Biochemist: The target is a fibronectin type-III domain of human receptor-type tyrosine-protein phosphatase S: SPKNFKVKMIMKTSVLLSWEFPDNYNSPTPYKIQYNGLTLDVDGRTTKKLITHLKPHTFYNFVLTNRGSSLGGLQQTVTAWTAFN

The starting minibinder is: GKVLLYVDGRPPITISVDAAERVLRRRFSSRTLRRHARRLRRIFRRARRSPSTQLWLAIERDDDSGRYTAALWSDDDDDVIQLEDDDDDDDDQ

Computed backbone of the complex, before any changes:
Amino acid sequence: SPKNFKVKMIMKTSVLLSWEFPDNYNSPTPYKIQYNGLTLDVDGRTTKKLITHLKPHTFYNFVLTNRGSSLGGLQQTVTAWTAFN
Amino acid sequence: GKVLLYVDGRPPITISVDAAERVLRRRFSSRTLRRHARRLRRIFRRARRSPSTQLWLAIERDDDSGRYTAALWSDDDDDVIQLEDDDDDDDDQ
């Protein structure tokens, strides 16, 4: 699973999220990011995602997981308040 | 290369590297741009030299303060250049 899931930049209506590839990442698998009841598919070869269309000054909980869950499929969670309007 | 520009969460548009530099110059003070000058020159030079390089530029304005924030990055680099203009009339702050 990916590691070091974090918020890289907070804006008014967007949040940039980042993570790192797992150790021994020979066969990249896709990820997903879930927030506010939505699910975004993320290419397993990427380490950043800009989340857009968020409300200003609003609390969001973002969960990153392997899309094709396995024995070691871990979830990571970060939170953010978007900036004021 | 090309730059995908997001302004205040609107659907992105594709612009040139030169246009992206102009966008930054119009929205951020010279002081702010000088603080990041080496990193900005490097990322833009790389994009100009490599047609396959894709940059992302997200810019938003804080309506209360009038200040801009921005993030500039590429797919193949872990470095994210973060810009925030200072809200002061004096550099001595």

Structural biologist: The structures and binding effects, however plausible, are computed rather than measured.

Biochemist: So if I introduce Asp64Ser and Ala71Tyr into the binder, does binding go down?

Structural biologist: No, predicted binding holds steady, so the starting design remains the current lead. Tyr71 reaches target Met11 as well as Met9, while Ser64 loses a faint contact with target Asn85. The binder shifts and its Glu60 loses a hydrogen bond to target Ser14, perhaps offsetting the added packing.

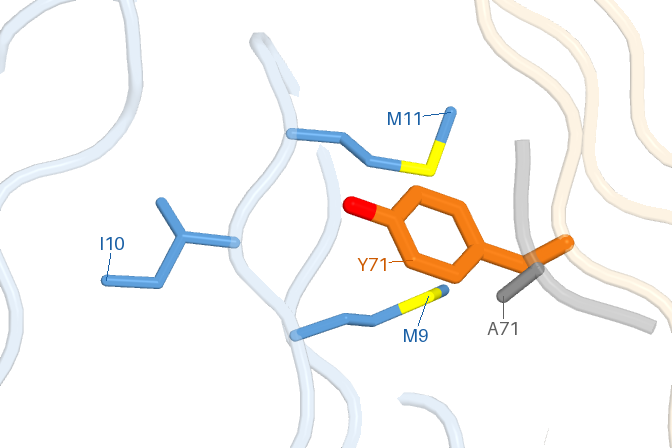
Ala71Tyr near target Met9, Ile10 and Met11, with the old side chain gray, the new one orange and target residues blue. The close-ups each come from a single predicted structure, whose polar contacts are dashed; the discussion ignores those that don't recur across predictions.

Biochemist: Weaker or stronger: the binder with Glu60Leu and Leu83Phe?

Structural biologist: Far weaker in the prediction, with no reliable placement on the target. Glu60 hydrogen-bonds to the backbone of target Lys12, Thr13 and Ser14, which leucine's side chain cannot do. That is the likelier cause, since Leu83 has no stable contact to lose.

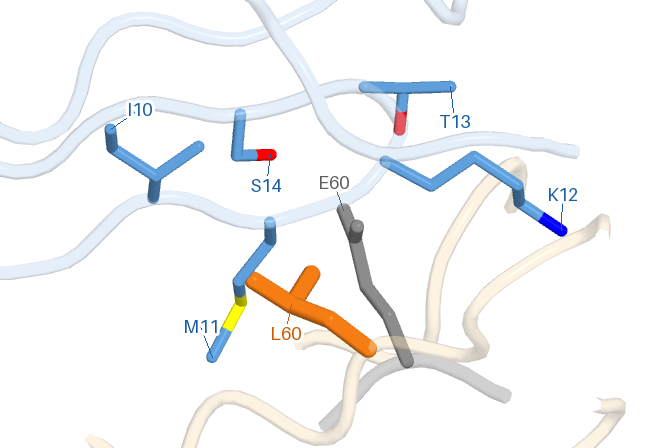
Glu60Leu overlaid on the earlier pose, beside target Ile10 through Ser14.

Biochemist: Is Gln82Arg expected to increase affinity for the target?

Structural biologist: Yes, an increase is expected, and this becomes the current lead. Arginine keeps glutamine's packing against target Met9 and adds a hydrogen bond to the target's Lys8 backbone, probably thanks to its longer reach.

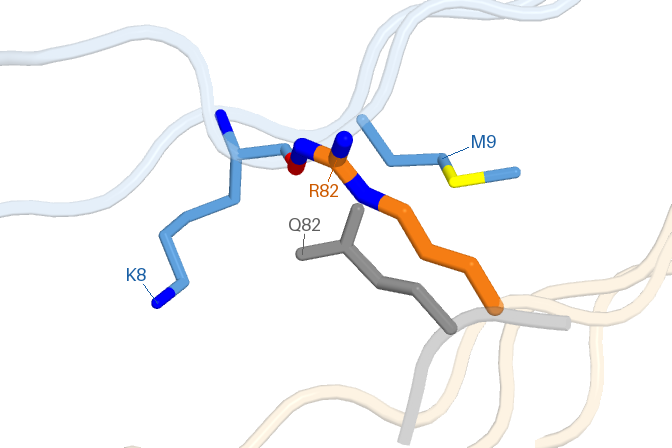
Gln82Arg with target Lys8 and Met9.

Biochemist: If I add His36Asn and Trp56His, does binding drop?

Structural biologist: No, predicted binding goes up, and both mutations carry forward. Neither position touches the target consistently, before or after, so the contacts don't explain the gain.

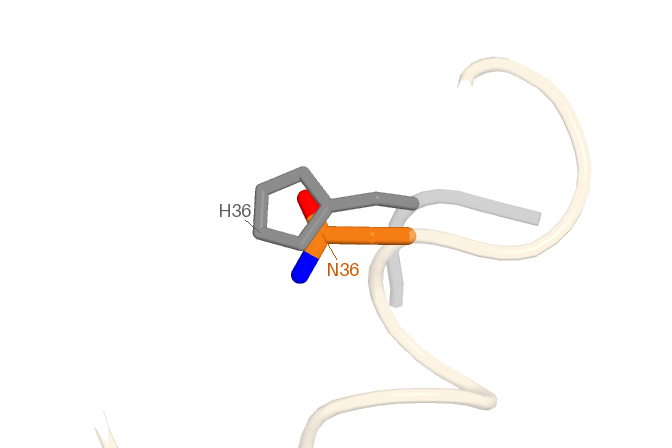
His36Asn, with no target residue near enough to draw.

Biochemist: Weaker or stronger with Asp8Glu and Ala71Leu?

Structural biologist: Stronger, as modelled, making this the current lead. In a binder loop, the longer Glu8 gains a salt bridge to target Lys12 and packs against Thr13. On the fourth strand, Leu71 extends hydrophobic contact from target Met9 to Met11. Either or both could be responsible.

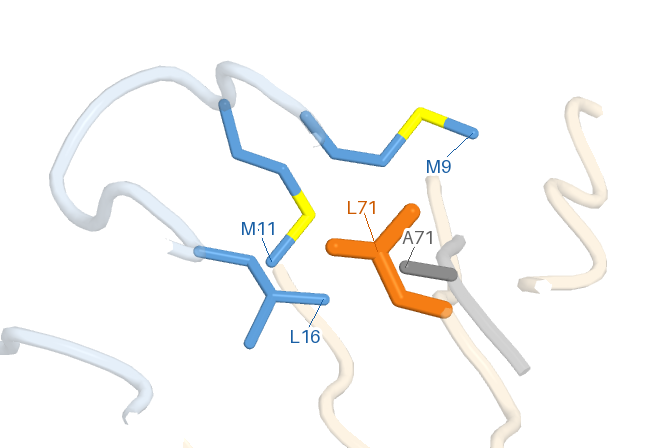
Ala71Leu with target Met9, Met11 and Leu16.

Biochemist: Is Asp64Glu expected to raise affinity?

Structural biologist: No, little change is expected, and the current lead stays. This loop aspartate only grazes target Asn85, and glutamate finds no lasting partner.

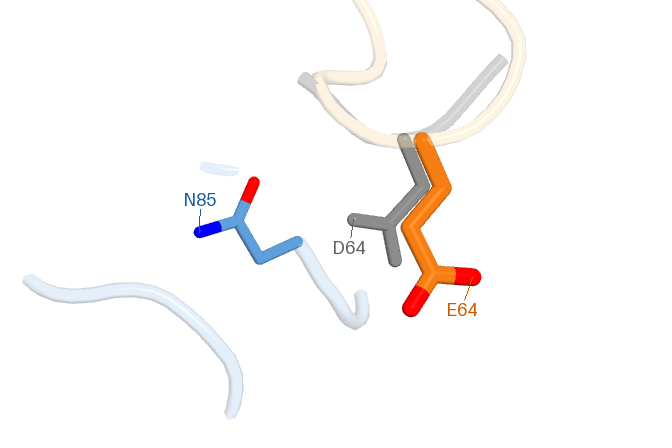
Asp64Glu beside target Asn85.

Biochemist: So if I introduce Asp63Leu and Leu71Phe, does binding go down?

Structural biologist: Yes, predicted binding drops sharply. Leu63 still touches target Asn85 but gives up aspartate's hydrogen bond to it and the salt bridge to target Lys12. Phe71 keeps both methionine contacts, though binder Arg82 loses a backbone bond, made to target Ile10 in the current lead. Lost charge and added bulk may both matter.

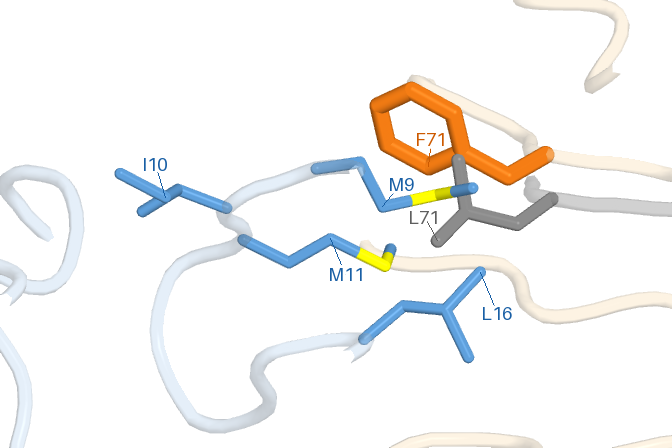
Leu71Phe with target Met9, Ile10, Met11 and Leu16.

Biochemist: Weaker or stronger: the variant with Ala58Gly and Leu71Tyr?

Structural biologist: Much weaker by prediction, and no trustworthy bound arrangement emerges. Ala58 lightly touches target Met11 and Leu50. Glycine may loosen the binder's third strand, and tyrosine may fit the target methionines less well than leucine.

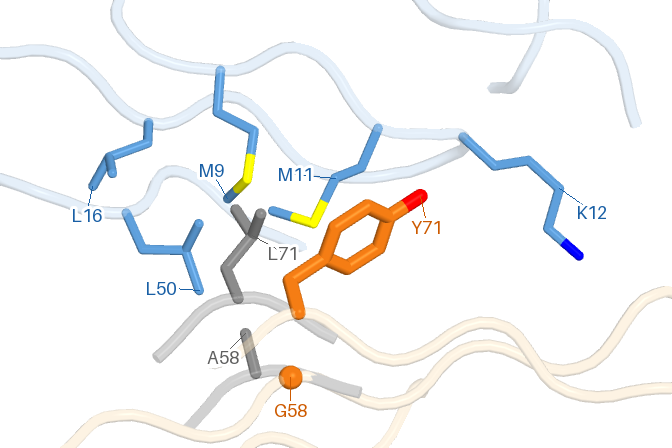
Leu71Tyr and Ala58Gly with target Met9, Met11, Lys12, Leu16 and Leu50.

Biochemist: Should Tyr6His with Asp64Glu increase affinity?

Structural biologist: No, it is expected to stay level, so neither is kept. Histidine rests against target Leu50 as tyrosine does, suggesting either ring serves on the first strand. Binder position 64 still only brushes target Asn85.

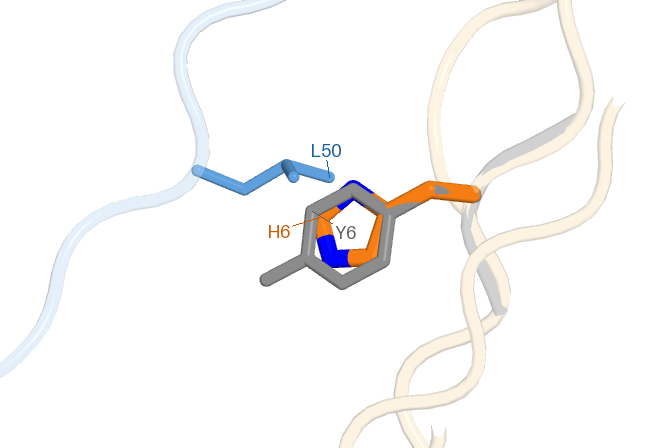
Tyr6His beside target Leu50.

Biochemist: Does binding fall if I introduce Asp88Gly?

Structural biologist: No, it holds steady in the prediction, and the current lead stands. Neither residue at this loop position engages the target consistently.

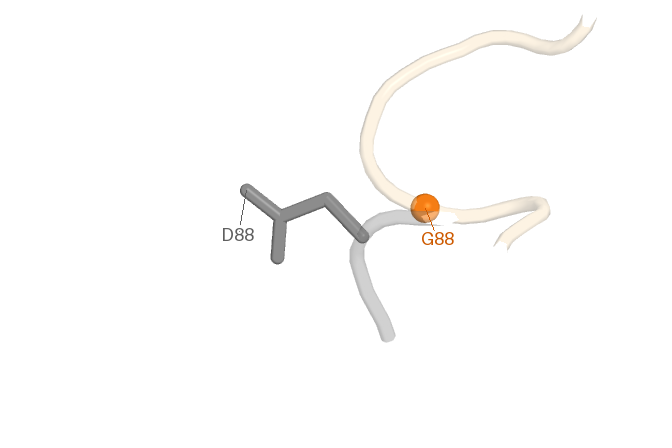
Asp88Gly, with the old binder overlaid on the new pose and no target residue close enough to show.

Biochemist: Weaker or stronger with Ala58Lys and Asp62Glu?

Structural biologist: Weaker, as computed. Lys58 makes fuller contact with target Met11 and Leu50 than alanine, but a charge beside those hydrophobic groups may be costly. Glu62 keeps a marginal contact with target Lys12 and loses one with Asn85.

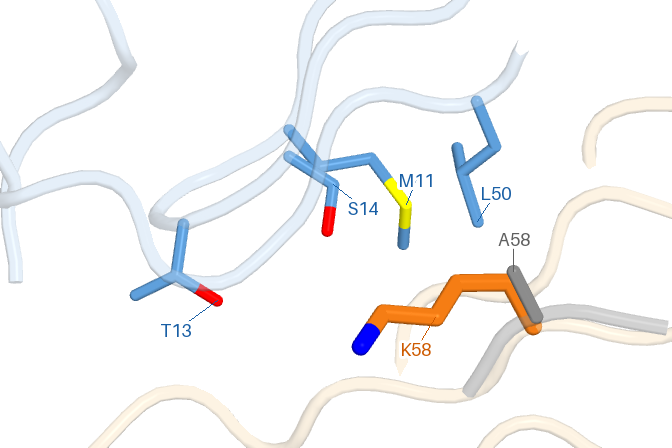
Ala58Lys with target Met11, Thr13, Ser14 and Leu50.

Biochemist: Is Ser74Asp expected to improve affinity?

Structural biologist: No, no real change is expected, so serine stays. Its backbone hydrogen-bonds to target Lys48, whereas aspartate only skims that lysine, forming no salt bridge despite the opposite charge.

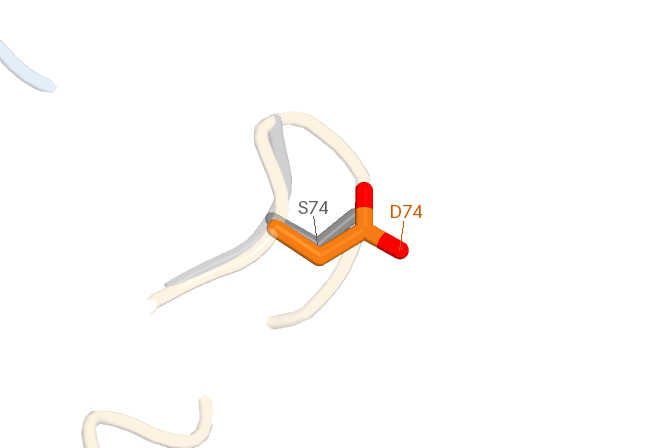
Ser74Asp, with no target residue within drawing range.

Biochemist: If I introduce Glu8Asp and Val80Ser, does binding go down?

Structural biologist: Yes, it is predicted to drop. The shorter Asp8 loses target Lys12 and Thr13, and binder Asp62 replaces Asp63 in pairing with that lysine. Val80 nestles against target Lys8, Met9, Leu16 and Lys48, while small, polar serine retains only Met9. Both mutations plausibly contribute.

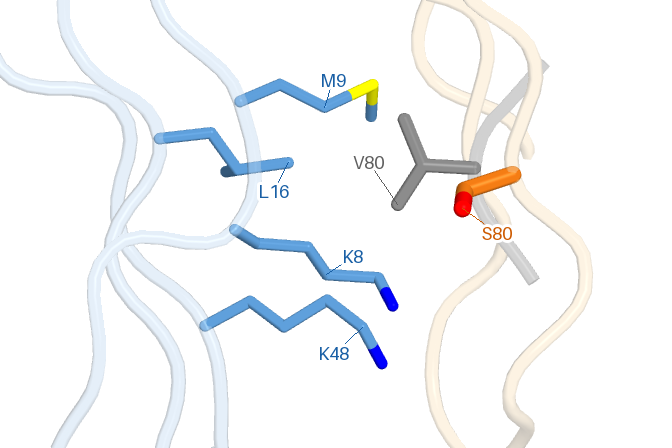
Val80Ser with target Lys8, Met9, Leu16 and Lys48.

Biochemist: Weaker or stronger: the binder with Thr69Leu and Asp77Glu?

Structural biologist: Neither, by prediction, so the current lead remains. Leucine lies against target Met11 as threonine does. Binder position 77 bonds to target Lys48 through its backbone, which glutamate preserves.

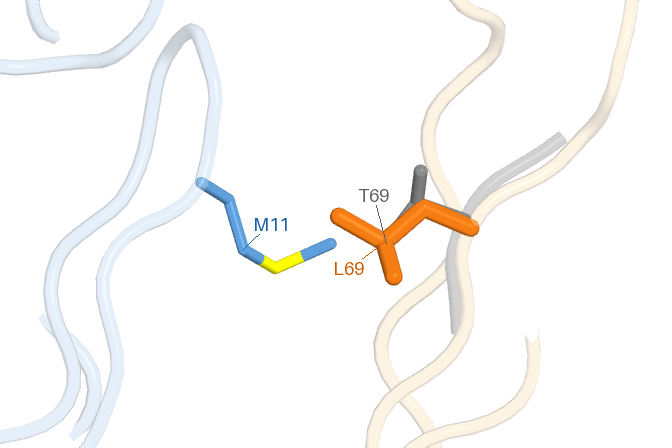
Thr69Leu beside target Met11.

Biochemist: Are Ala58Met and Thr69Ser expected to increase affinity?

Structural biologist: No, a decrease is expected. Met58 packs against target Met11 and Leu50, but Ser69 nearly loses Met11. Binder Glu60 also loses its hydrogen bonds to target Ser14 and its packing against Thr13, perhaps because methionine crowds it.

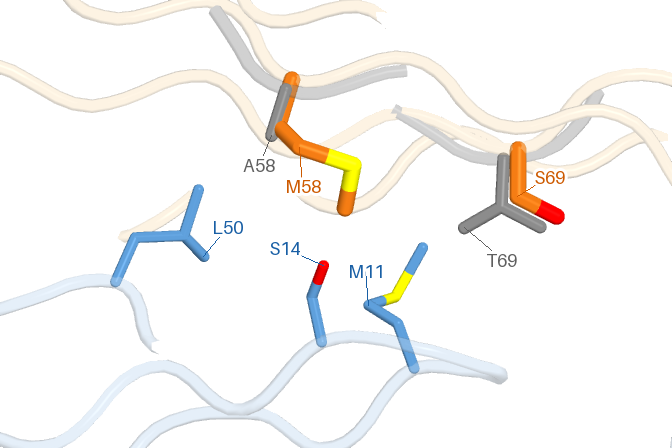
Ala58Met and Thr69Ser with target Met11, Ser14 and Leu50.

Biochemist: With Glu60Phe and Asp77Tyr, does binding go down?

Structural biologist: Yes, modelled binding falls steeply. Phe60 touches target Met11, Ser14 and Leu50 but supplies none of glutamate's hydrogen bonds, and binder Glu8, Arg61 and Asp63 all lose their bonds to target Lys12. Tyr77 keeps the backbone bond to target Lys48, making position 60 the likelier cause.

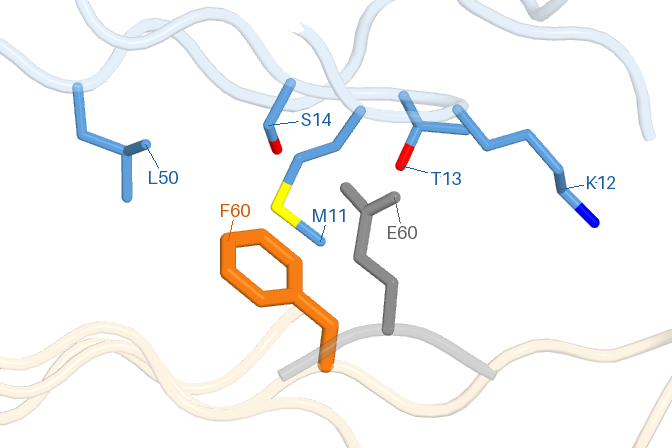
Glu60Phe with target Met11 through Ser14 and Leu50.

Biochemist: Weaker or stronger with Ile13Val?

Structural biologist: Neither, as predicted, and it isn't kept. This second-strand position has no persistent target contact with either side chain.

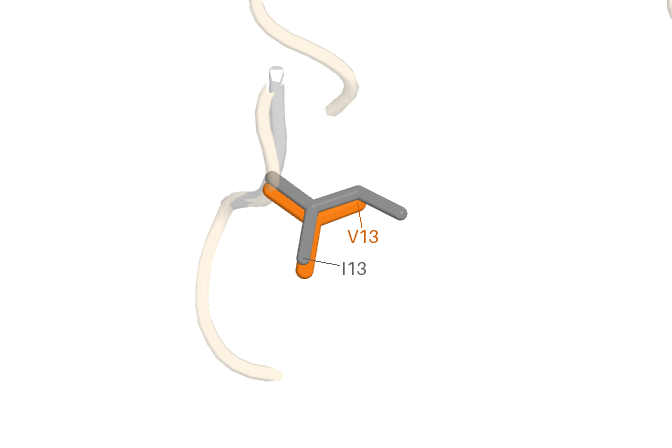
Ile13Val, with no target residue near enough to appear.

Biochemist: Should Tyr6Leu and Gly9Gln raise affinity?

Structural biologist: No, it is expected to decline. Leu6 loses the ring's contact with target Leu50, and Gln9 scarcely reaches target His53. Binder Asp62 and Asp64 engage target Lys12 while binder Glu8 and Arg61 let go, a rearrangement that apparently doesn't compensate.

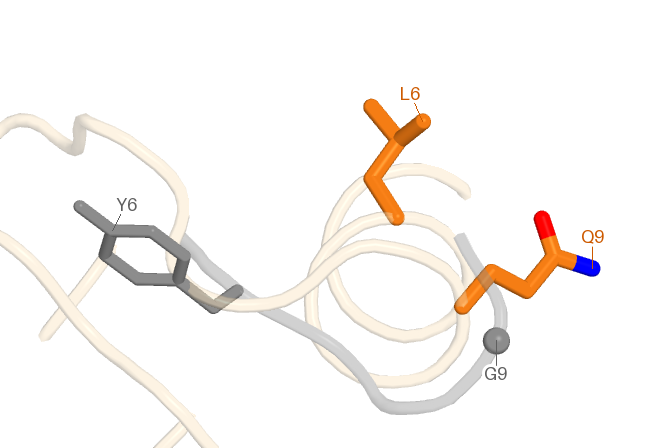
Tyr6Leu and Gly9Gln, with the old binder overlaid on the new pose and no target residue close enough to draw.

Biochemist: So if I introduce Leu71Tyr and Val80Ile, does binding go down?

Structural biologist: Yes, a large drop is predicted. Tyr71 still meets target Met9 and Met11, but Ile80 loses target Leu16 and Lys48, and binder Glu60 loses its bonds to target Ser14. The larger side chains may together disturb the fit.

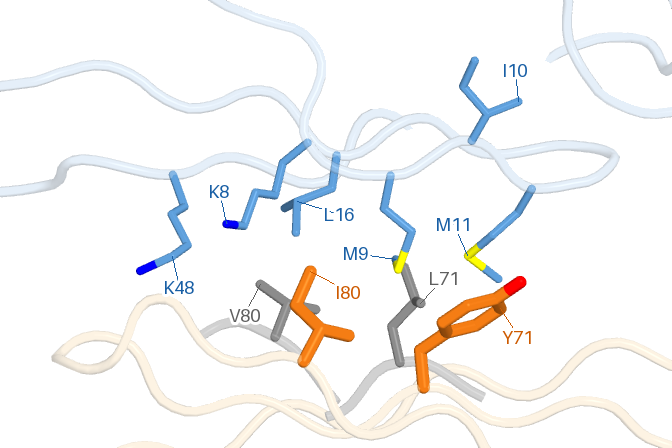
Val80Ile and Leu71Tyr with target Lys8 through Met11, Leu16 and Lys48.

Biochemist: Which design comes out best overall?

Structural biologist: The one carrying Asp8Glu, His36Asn, Trp56His, Ala71Leu and Gln82Arg. It is predicted to bind far better than the start, with a confidently modelled interface: GKVLLYVEGRPPITISVDAAERVLRRRFSSRTLRRNARRLRRIFRRARRSPSTQLHLAIERDDDSGRYTALLWSDDDDDVIRLEDDDDDDDDQ

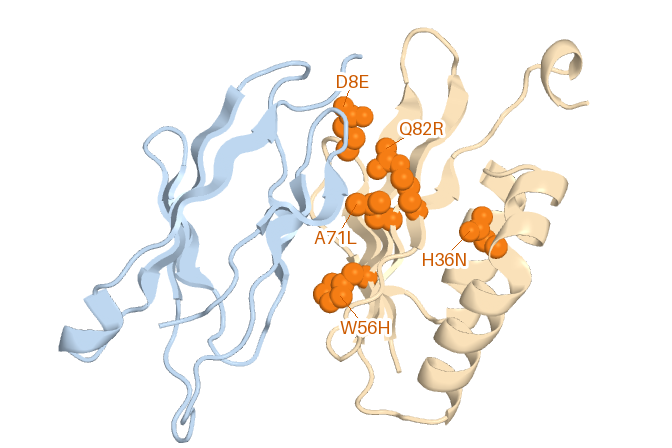
The final complex, with the target pale blue, the binder pale orange and the mutated side chains as orange spheres.

Biochemist: What does this target want from a binder?

Structural biologist: The predictions favor polar partners for the target's Lys12 to Ser14 loop. Binder Glu60 supplies hydrogen bonds, while Glu8, Asp63 and the Arg61 backbone hold the lysine.

Alongside, they favor hydrophobic packing: binder Leu71 over target Met9 and Met11, threonine or leucine at binder position 69, and binder Val80 against target Met9, Leu16 and the flanking lysines. Binder Trp73, never varied, and a ring at position 6 cover target Leu50, while binder Arg82 reaches the target's backbone. Binder Asn36 and His56 are favored as a pair, for no reason visible in the contacts.

They disfavor hydrophobic replacements for binder Glu60 or Asp63, aromatics in place of Leu71, serine or isoleucine at 80, leucine at 6, and glycine, lysine or methionine in place of Ala58. Each of those warnings comes from paired mutations, so the blame on any single one remains an inference.